The target was a bacterial type II toxin-antitoxin system HicA family toxin, with the sequence: MMIPKNLSGPELLKILAPFGYEVVRQKGSHIRIKTNRNGSHSETIPNHKPLREGTLHKILKNIADHFGMKKQDLEKLLFDNK

The starting antibody Fv, numbered sequentially along each chain, was: VH: QVQLVQSGAEVKKPGSSVKVSCKASGGRIVNYNISWVRQAPGQGLEWMGWILHFARSTNYAQKFQGRVIITADESSNTAYMELNSLKSEDTAVYYCAKLPENREGEPPLSGSGLLEIWGQGTMVTVSS VL: DIVLTQTPLSLPVSLGDQASISCRSSQSLLDSDGNTYLHWYLQKPGQSPKLLIYKVSNRFSGVPDRFSGSGSGTDFTLKISRVEAEDLGVYFCSQRDEDYRLTFGAGTKLELK

Predicted complex (target, then binder):
């Protein structure tokens, strides 16, 4: 399975670092991240373990859309065991 | 404003390779989606591929898969397109072009395939 | 690959004429997100292509309002209400597919009679 079942918000953030995402604020159970790569894009990641599947897929879709790539290709880059 | 400046014209023999450079100013090349497009004399435009370097992501047109290598170098702020096993029909002007950056609060343009800023072009002539 | 067919390939005009250029795709360009990623470029002699119209009908910054784009599905049109000397050159339509790959039409040369 390509996507880990028990992925936390902080773990996702670490995986997204190569895409230039950094924390810009944390307020309660939410982490706001922002990249300036390929223009500005921000996301809010719940500080939960595990992230709900629907929430995770929506976040990944938004990120893939920002970078102009298929969500499946982004998932391979982020979660491939290579 | 971002500008893209390409390397000079080259004359090559069939079977050899060419590597065209595309240097950015006014921004960092590794943060951009950079496409390469060629134009044979008197012909139309042909997209070759793009690179998004920080994501280690490339996309190549099927026609060029296996012959083209698109790379970028952060320290020199330069993208490169290498075309191998050159043939006479590879004689063309080669362009690099930048896709637009997104702005927050606006619909994304980065996935649109829009080529906003173009380099000046590099003539590559393949002849025996 | 999606094929874009432009007609005419050559369009002779007099200055002040209205010009109309067609771009037809081999399949619908309506994306699942509701957008249509069909763009128009002008390449003047000896120059790099320059963006004119993006997403069917949106004029890029600095493009005069005599340029307009329209269409949907598989049929698209670029119109110039009154051709000026600076408008001469080759016009290309372009699109991106579901795999984020690009194709171009063969071009339409707008030239003086």
């Amino acid at each position: 399975m390509m996507i880990p079942k028990n992925l936390s918000g902080p773990e996702l953030l670490k995986i997204l670092a190569p895409f230039g995402y950094e924390v810009v604020r944390q307020k309660g159970s939410h982490i706001r991240i922002k990249t300036n790569r390929n223009g500005s894009h921000s996301e809010t990641i719940p500080n939960h373990k595990p992230l709900r599947e629907g929430t995770l897929h929506k976040i990944l879709k938004n990120i893939a859309d920002h970078f102009g790539m298929k969500k499946q290709d982004l998932e391979k880059l982020l979660f491939d065991n290579k | 404003q971002v500008q893209l400046v390409q390397s000079g014209a080259e004359v090559k023999k069939p079977g050899s390779s060419v590597k065209v450079s595309c240097k950015a100013s006014g921004g960092r090349i590794v943060n951009y989606n950079i496409s390469w497009v060629r134009q044979a004399p008197g012909q139309g435009l042909e997209w070759m591929g793009w690179i998004l370097h920080f994501a280690r992501s490339t996309n190549y047109a099927q026609k060029f898969q296996g012959r083209v290598i698109i790379t970028a170098d952060e320290s020199s702020n330069t993208a490169y397109m290498e075309l191998n096993s050159l043939k006479s029909e590879d004689t063309a002007v080669y362009y690099c072009a930048k896709l637009p950056e997104n702005r927050e609060g606006e619909p994304p343009l980065s996935g649109s395939g829009l080529l906003e800023i173009w380099g000046q072009g590099t003539m590559v002539t393949v002849s025996s | 690959d999606i094929v874009l067919t432009q007609t005419p390939l050559s369009l002779p005009v007099s200055l002040g004429d209205q010009a109309s250029i067609s771009c037809r795709s081999s399949q619908s360009l309506l994306d699942s997100d509701g957008n249509t990623y069909l763009h128009w470029y002008l390449q003047k002699p000896g120059q790099s292509p320059k963006l004119l119209i993006y997403k069917v009908s949106n004029r890029f910054s600095g493009v005069p309002d005599r340029f307009s784009g329209s269409g949907s599905g598989t049929d698209f049109t670029l119109k110039i209400s009154r051709v000026e000397a600076e408008d001469l050159g080759v016009y290309f339509c372009s699109q991106r597919d579901e795999d984020y790959r690009l194709t171009f039409g063969a071009g339409t040369k707008l030239e003086l009679k």

All structures and binding outcomes described here were computational predictions, and none was measured.

## Mutant 1

The light-chain Tyr100Trp mutant was predicted to bind less avidly than the reference, at this stage the starting design. Tyr100, in CDR-L3, had rested against the target loop formed by Gly68, Met69 and Lys70. The larger indole may have fitted this surface less well, but the mutant could not be placed reliably on the target, and it was discarded.

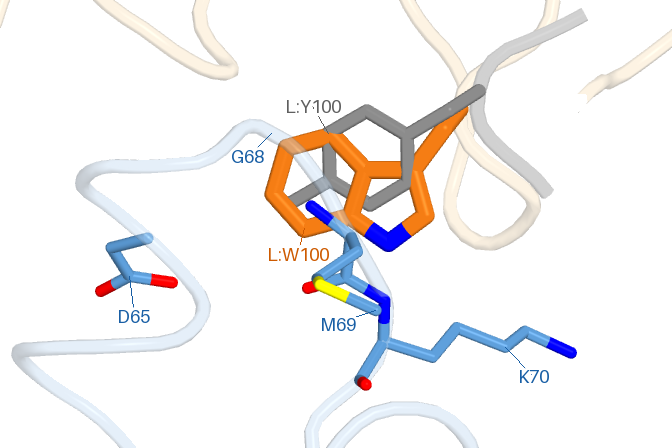
Light-chain Tyr100Trp near target Asp65, Gly68, Met69 and Lys70, with the old side chain in gray, the new in orange and target residues in blue. Each close-up shows one of several predicted models, with close polar atoms joined by dashes; the description keeps to bonds found in a majority of the models.

## Mutant 2

The prediction for heavy-chain Arg56Thr, Pro108Tyr and Ser110Asn with light-chain Tyr100Ala was a loss of binding. Arg56 had only grazed target Leu77 and Pro108 had no persistent contact, whereas Ser110 had hydrogen-bonded to target Asn38 and the His66 backbone. Alanine also removed the ring that covered target Gly68 to Lys70. No dependable complex emerged, and the loss could not be assigned to one substitution.

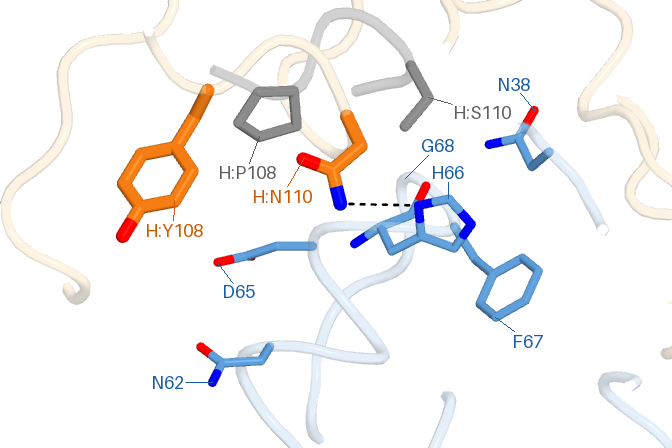
Heavy-chain Ser110Asn and Pro108Tyr near target Asn38, Asp65 and His66.

## Mutant 3

Computed binding strength for heavy-chain Asn31Asp was higher than for the reference. In CDR-H1, Asn31 had made a backbone-to-backbone hydrogen bond with target Asn38. Aspartate kept this bond and also lay against target Arg37 in a salt bridge, so adding a complementary charge with little change in size probably explained the gain.

Nearby, heavy-chain Asn33 gained hydrogen bonds to target Asn38 and the backbone of Phe67 and Gly68, while heavy-chain Glu101 and Asn102 lost their contacts with Asn38. This mutant became the reference.

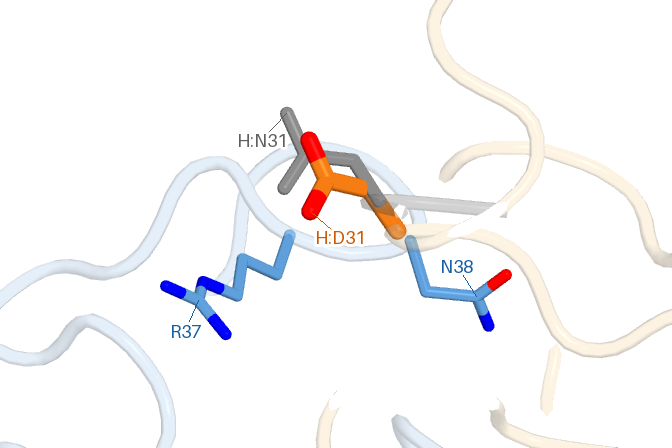
Heavy-chain Asn31Asp beside target Arg37 and Asn38.

## Mutant 4

Introduced together, heavy-chain Leu52Gln, Leu99Thr and Asn102Gln and light-chain Tyr100Phe severely compromised the predicted affinity. In the reference, Leu52 lay against target Phe67, Leu99 was marginal, Asn102 hydrogen-bonded to target Ser40 and His66, and Tyr100 now hydrogen-bonded to target Asp65. The set made a hydrophobic contact polar, lengthened an amide and removed a hydroxyl. Any of these might have contributed, and the binding mode was left uncertain.

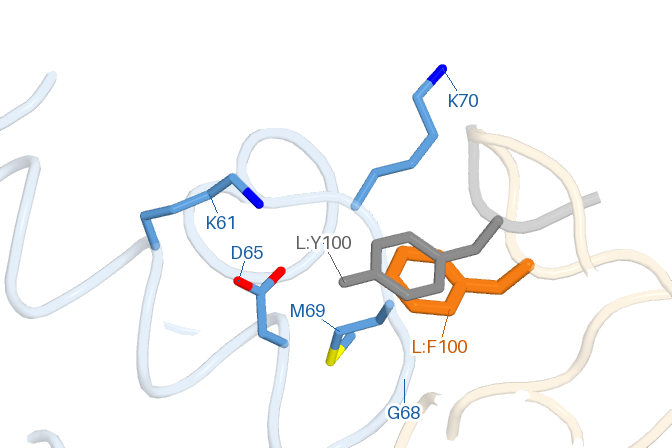
Light-chain Tyr100Phe near target Asp65, Gly68, Met69 and Lys70.

## Mutant 5

The heavy-chain Ala55Pro mutant was expected to bind far worse than the reference. Ala55 had set its methyl group against target Phe19. No trustworthy complex was obtained, but proline restricts the backbone and lacks an amide hydrogen, so it may have distorted the CDR-H2 loop that also carried Leu52 and Phe54.

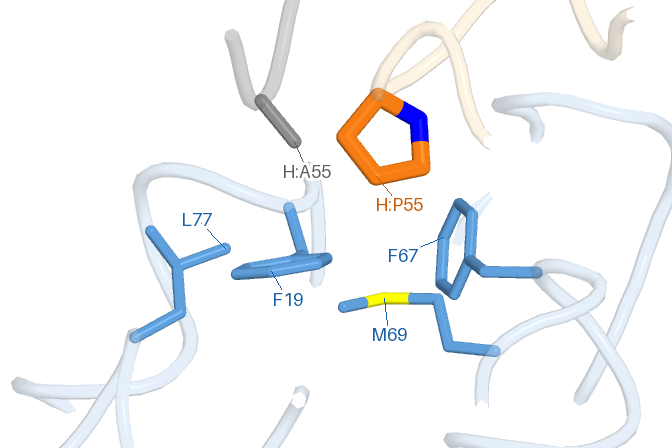
Heavy-chain Ala55Pro near target Phe19 and Phe67.

## Mutant 6

Heavy-chain Leu52Val, Phe54Val and Leu99Asn with light-chain Tyr100Trp were computed to be unfavorable for binding. Both valines still reached target Phe67, and Val54 retained Phe19, but the phenyl ring's contacts with target Pro18 and Arg37 disappeared, as did the salt bridge from heavy-chain Asp31. Asn99 gained a hydrogen bond to target Asn38. Trp100 was accommodated here, covering the same loop as tyrosine and exchanging the hydrogen bond to target Asp65 for one to the Met69 backbone. The new bonds apparently did not offset the losses.

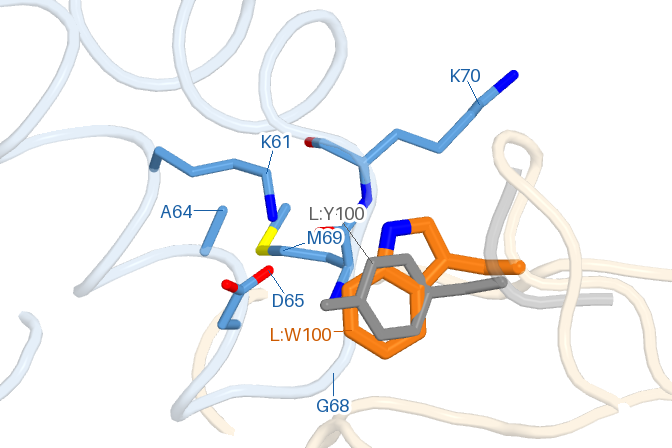
Light-chain Tyr100Trp beside target Asp65, Gly68, Met69 and Lys70.

## Mutant 7

The heavy-chain Leu52Gly mutant was predicted to bind much less avidly than the reference. Glycine removed the whole side chain that had met target Phe67, and the model no longer settled on a binding mode. An unfilled hydrophobic space and a more flexible CDR-H2 were both plausible causes.

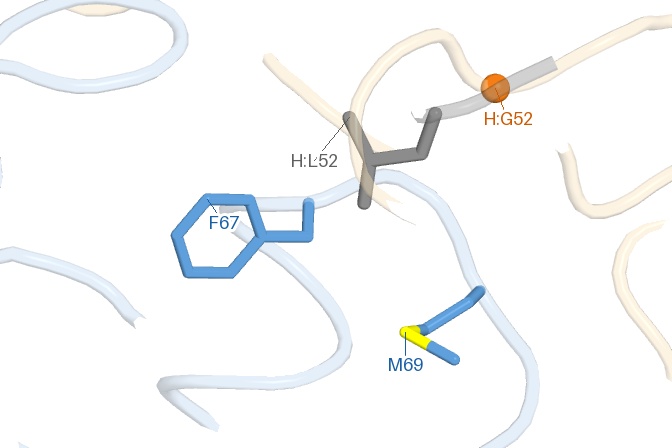
Heavy-chain Leu52Gly near target Phe67 and Met69.

## Mutant 8

For heavy-chain Asp31Asn, His53Pro, Gly113Ile and Leu114Asp, the computed result was a loss of binding. Asn31 still touched target Arg37 and kept its backbone bond to Asn38, but the neutral amide could not form the salt bridge. The other positions made no lasting target contact before or after substitution. The result agreed with the value of the charge inferred from mutant 3, although indirect effects on loop shape could not be excluded.

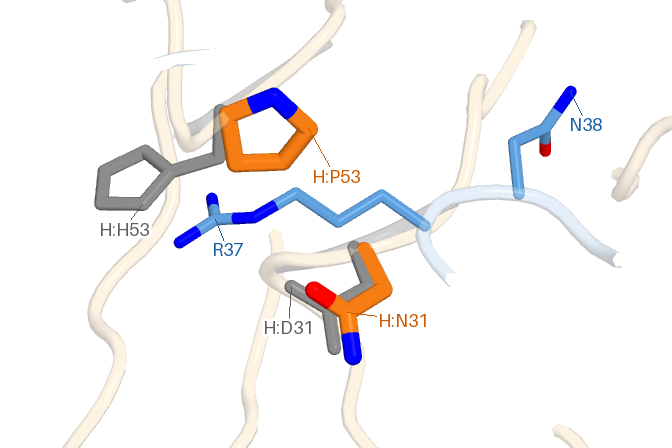
Heavy-chain Asp31Asn and His53Pro, shown with target Arg37 and Asn38.

## Mutant 9

Modelled binding strength for light-chain Asp99Glu was about level with the reference. Both acids lay against target Lys70 and formed a salt bridge with it, suggesting that the flexible lysine could accommodate an extra methylene in its partner. Asp99 was retained.

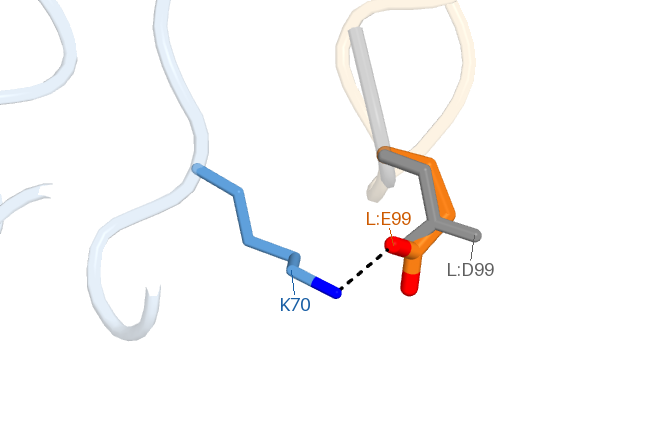
Light-chain Asp99Glu beside target Lys70.

## Mutant 10

Combining heavy-chain Asp31Glu, Asn33Asp, Ser57Gln and Asn102Ile greatly reduced the predicted affinity. Glutamate lengthened the partner of target Arg37, and aspartate placed a charge where Asn33 had bonded to the backbone of target Phe67 and Gly68. Isoleucine could not reproduce the side-chain hydrogen bonding of Asn102 near target His66, while Ser57 had been peripheral. Without a credible complex, these effects could not be separated.

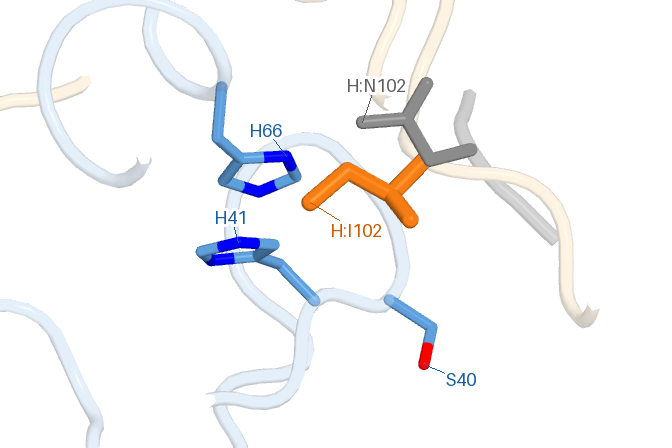
Heavy-chain Asn102Ile, laid onto the earlier design's pose, near target Ser40, His41 and His66.

## Mutant 11

The mutant carrying heavy-chain Tyr32Trp, Trp50Asp, Phe54Leu and Ser57Thr was expected to bind far worse. Tyr32 had contacted target Asn38, Trp50 had met Met69, and Phe54 had spanned Pro18, Phe19, Arg37 and Phe67; Ser57 merely brushed Met69 and Leu77. Altering these aromatic residues together, including placing an acid beside methionine, probably disrupted the nonpolar fit, although the mutant's placement was too uncertain to show this.

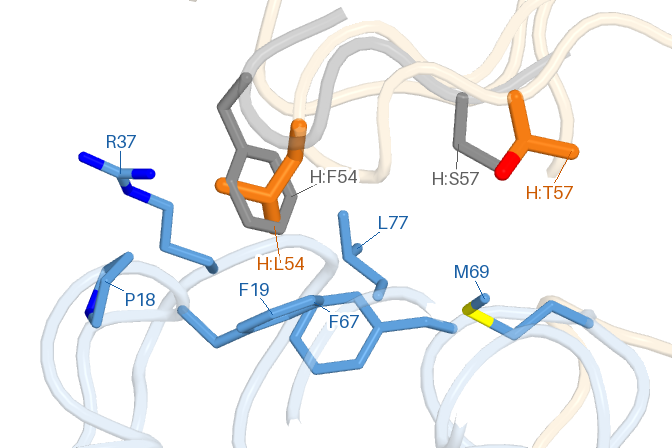
Heavy-chain Phe54Leu and Ser57Thr near target Phe19, Phe67, Met69 and Leu77.

## Mutant 12

Light-chain Tyr100Phe alone was computed to be unfavorable. The ring still covered target Gly68, Met69 and Lys70, but the hydrogen bond to Asp65 went with the hydroxyl. A regained contact between heavy-chain Glu101 and target Asn38 did not compensate. This comparison suggested that the hydroxyl contributed beyond the ring itself.

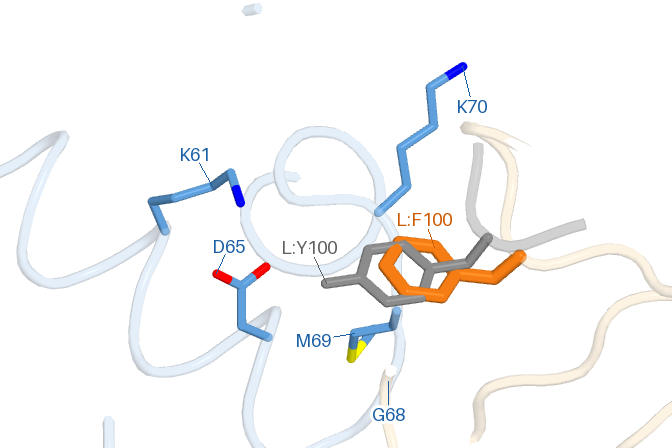
Light-chain Tyr100Phe beside target Asp65, Gly68, Met69 and Lys70.

## Mutant 13

The heavy-chain Gly111Val mutant was predicted to bind far less avidly than the reference. Gly111, in CDR-H3, had formed a backbone-to-backbone hydrogen bond with Asp65 in a target helix. So close an approach may have left no room for a side chain, or required a conformation accessible mainly to glycine. The mutant gave no reliable structure to distinguish these explanations.

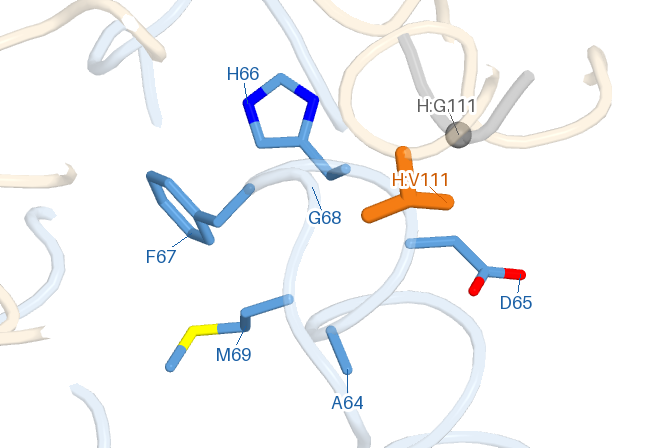
Heavy-chain Gly111Val, laid onto the earlier design's pose, near target Asp65, His66 and Gly68.

## Mutant 14

The prediction for heavy-chain Leu52Ser was a large loss of binding. Small, polar serine was a poor replacement for leucine against target Phe67, and the complex was not resolved with confidence. Together with Leu52Gly, this pointed to a need for hydrophobic bulk.

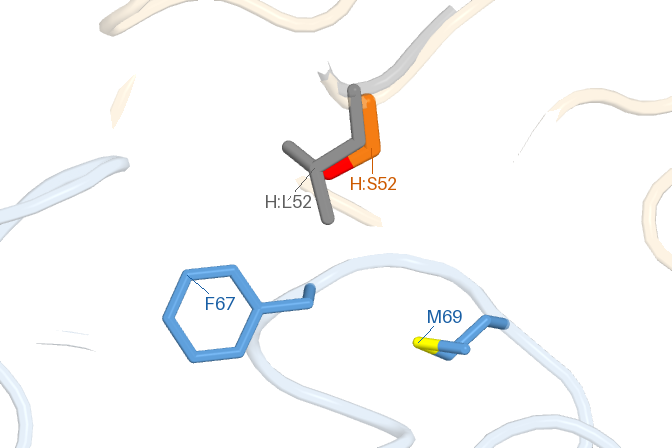
Heavy-chain Leu52Ser near target Phe67 and Met69.

## Mutant 15

Computed binding strength for heavy-chain Gly111Gln was far below that of the reference. As with valine, no convincing arrangement was found where glycine had bonded to the target Asp65 backbone. Because glutamine is polar and not branched near the backbone, the common difficulty was probably the presence of a side chain of any substantial size.

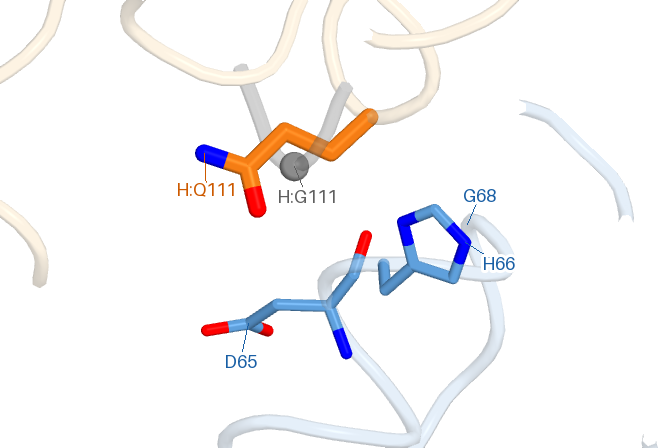
Heavy-chain Gly111Gln near target Asp65, His66 and Gly68.

## Mutant 16

Introduced alone, heavy-chain Phe54His sharply lowered the predicted affinity. Phenylalanine had occupied the largely nonpolar surface of target Pro18, Phe19 and Phe67, alongside Arg37. Histidine kept an aromatic ring, but a smaller and more polar one, and gave no secure binding mode. Size and hydrophobicity therefore seemed to matter as well as aromaticity.

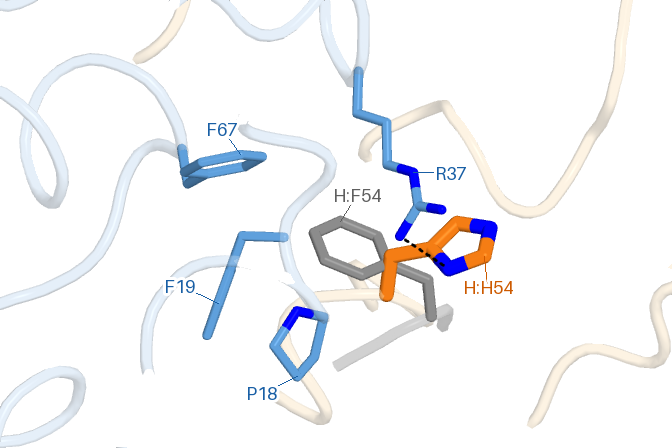
Heavy-chain Phe54His near target Pro18, Phe19, Arg37 and Phe67.

## Mutant 17

The mutant carrying heavy-chain Arg103Lys, Ser110Gly, Gly113Leu and Glu116Asp was expected to bind better than the reference. Leu113 made a new contact with target Gly68, whose lack of a side chain leaves backbone available for packing. Gly110 gave up serine's hydrogen bond and close contact with target His66, while positions 103 and 116 remained without stable contacts. Heavy-chain Asn33 lost its bond to target Gly68, and Asn102 changed how it bonded to the Ser40 backbone.

The leucine contact was a plausible source of the gain, but no mutant isolated it. All four substitutions were carried into the new reference.

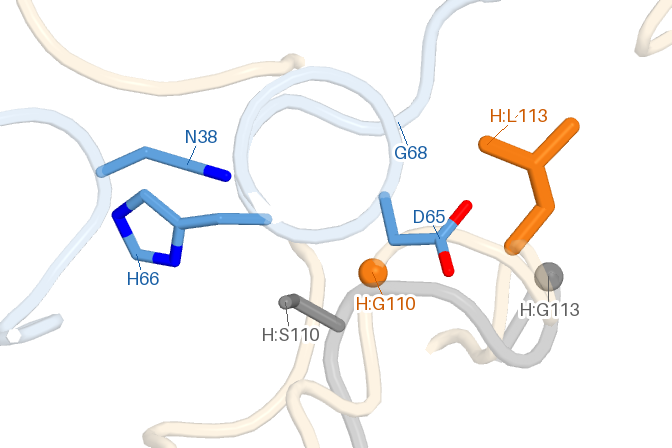
Heavy-chain Ser110Gly and Gly113Leu near target Asp65, His66 and Gly68.

## Mutant 18

Heavy-chain Gly110Phe was computed to be unfavorable relative to this reference. Where glycine had only skimmed the target, the ring pressed against Asp65 and His66, but heavy-chain Leu113 lost its contact with target Gly68. The added bulk may have shifted CDR-H3, and glycine was retained.

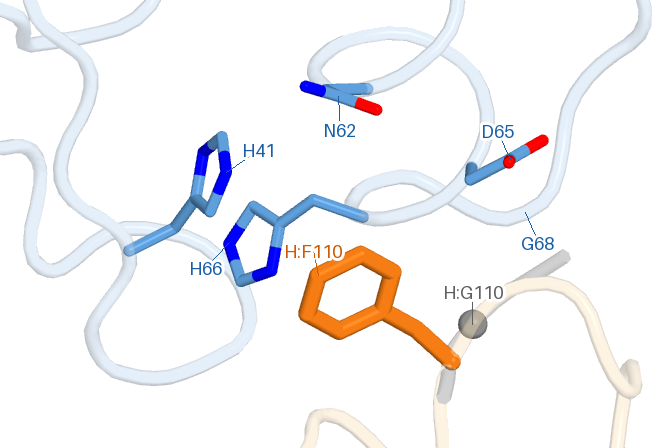
Heavy-chain Gly110Phe beside target Asp65, His66 and Gly68.

## The resulting design and the target's preferences

The best design was mutant 17, which differed from the start by heavy-chain Asn31Asp, Arg103Lys, Ser110Gly, Gly113Leu and Glu116Asp. It was predicted to bind far better than the starting design, with moderate confidence in the modelled interface.

Its sequence was: VH: QVQLVQSGAEVKKPGSSVKVSCKASGGRIVDYNISWVRQAPGQGLEWMGWILHFARSTNYAQKFQGRVIITADESSNTAYMELNSLKSEDTAVYYCAKLPENKEGEPPLGGSLLLDIWGQGTMVTVSS VL: DIVLTQTPLSLPVSLGDQASISCRSSQSLLDSDGNTYLHWYLQKPGQSPKLLIYKVSNRFSGVPDRFSGSGSGTDFTLKISRVEAEDLGVYFCSQRDEDYRLTFGAGTKLELK

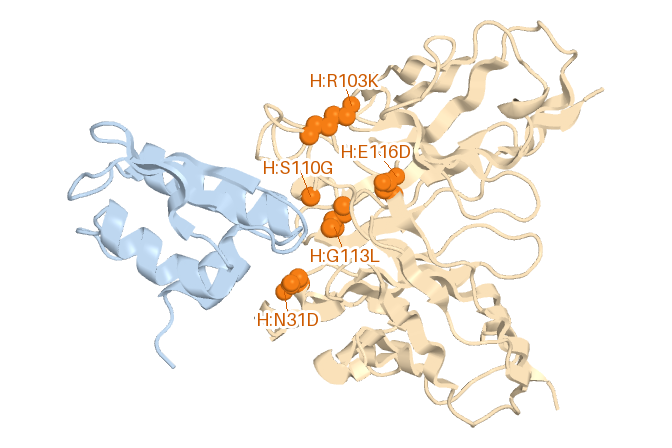
The final complex, with the target in pale blue, the binder in pale orange and side chains differing from the start as orange spheres.

The predictions favored a hydrophobic CDR-H2 against target Phe19 and Phe67, with heavy-chain Leu52, Phe54 and Ala55 preserved. Around this patch, they favored acids opposite the target's basic residues: heavy-chain Asp31 at Arg37, and either acid at light-chain position 99 against Lys70. Light-chain Tyr100 suited the target's Gly68 to Lys70 loop, its hydroxyl reaching Asp65. In CDR-H3, the preferred arrangement had glycine at 111, a small residue at 110 and, less certainly, leucine at 113 over target Gly68. Heavy-chain Asn33 and Asn102 supplied further hydrogen bonds, but were never varied alone.

The predictions argued against shrinking or adding polarity to heavy-chain positions 52 and 54, placing proline at 55, adding bulk at 110 or 111, and replacing light-chain Tyr100, even with another aromatic residue.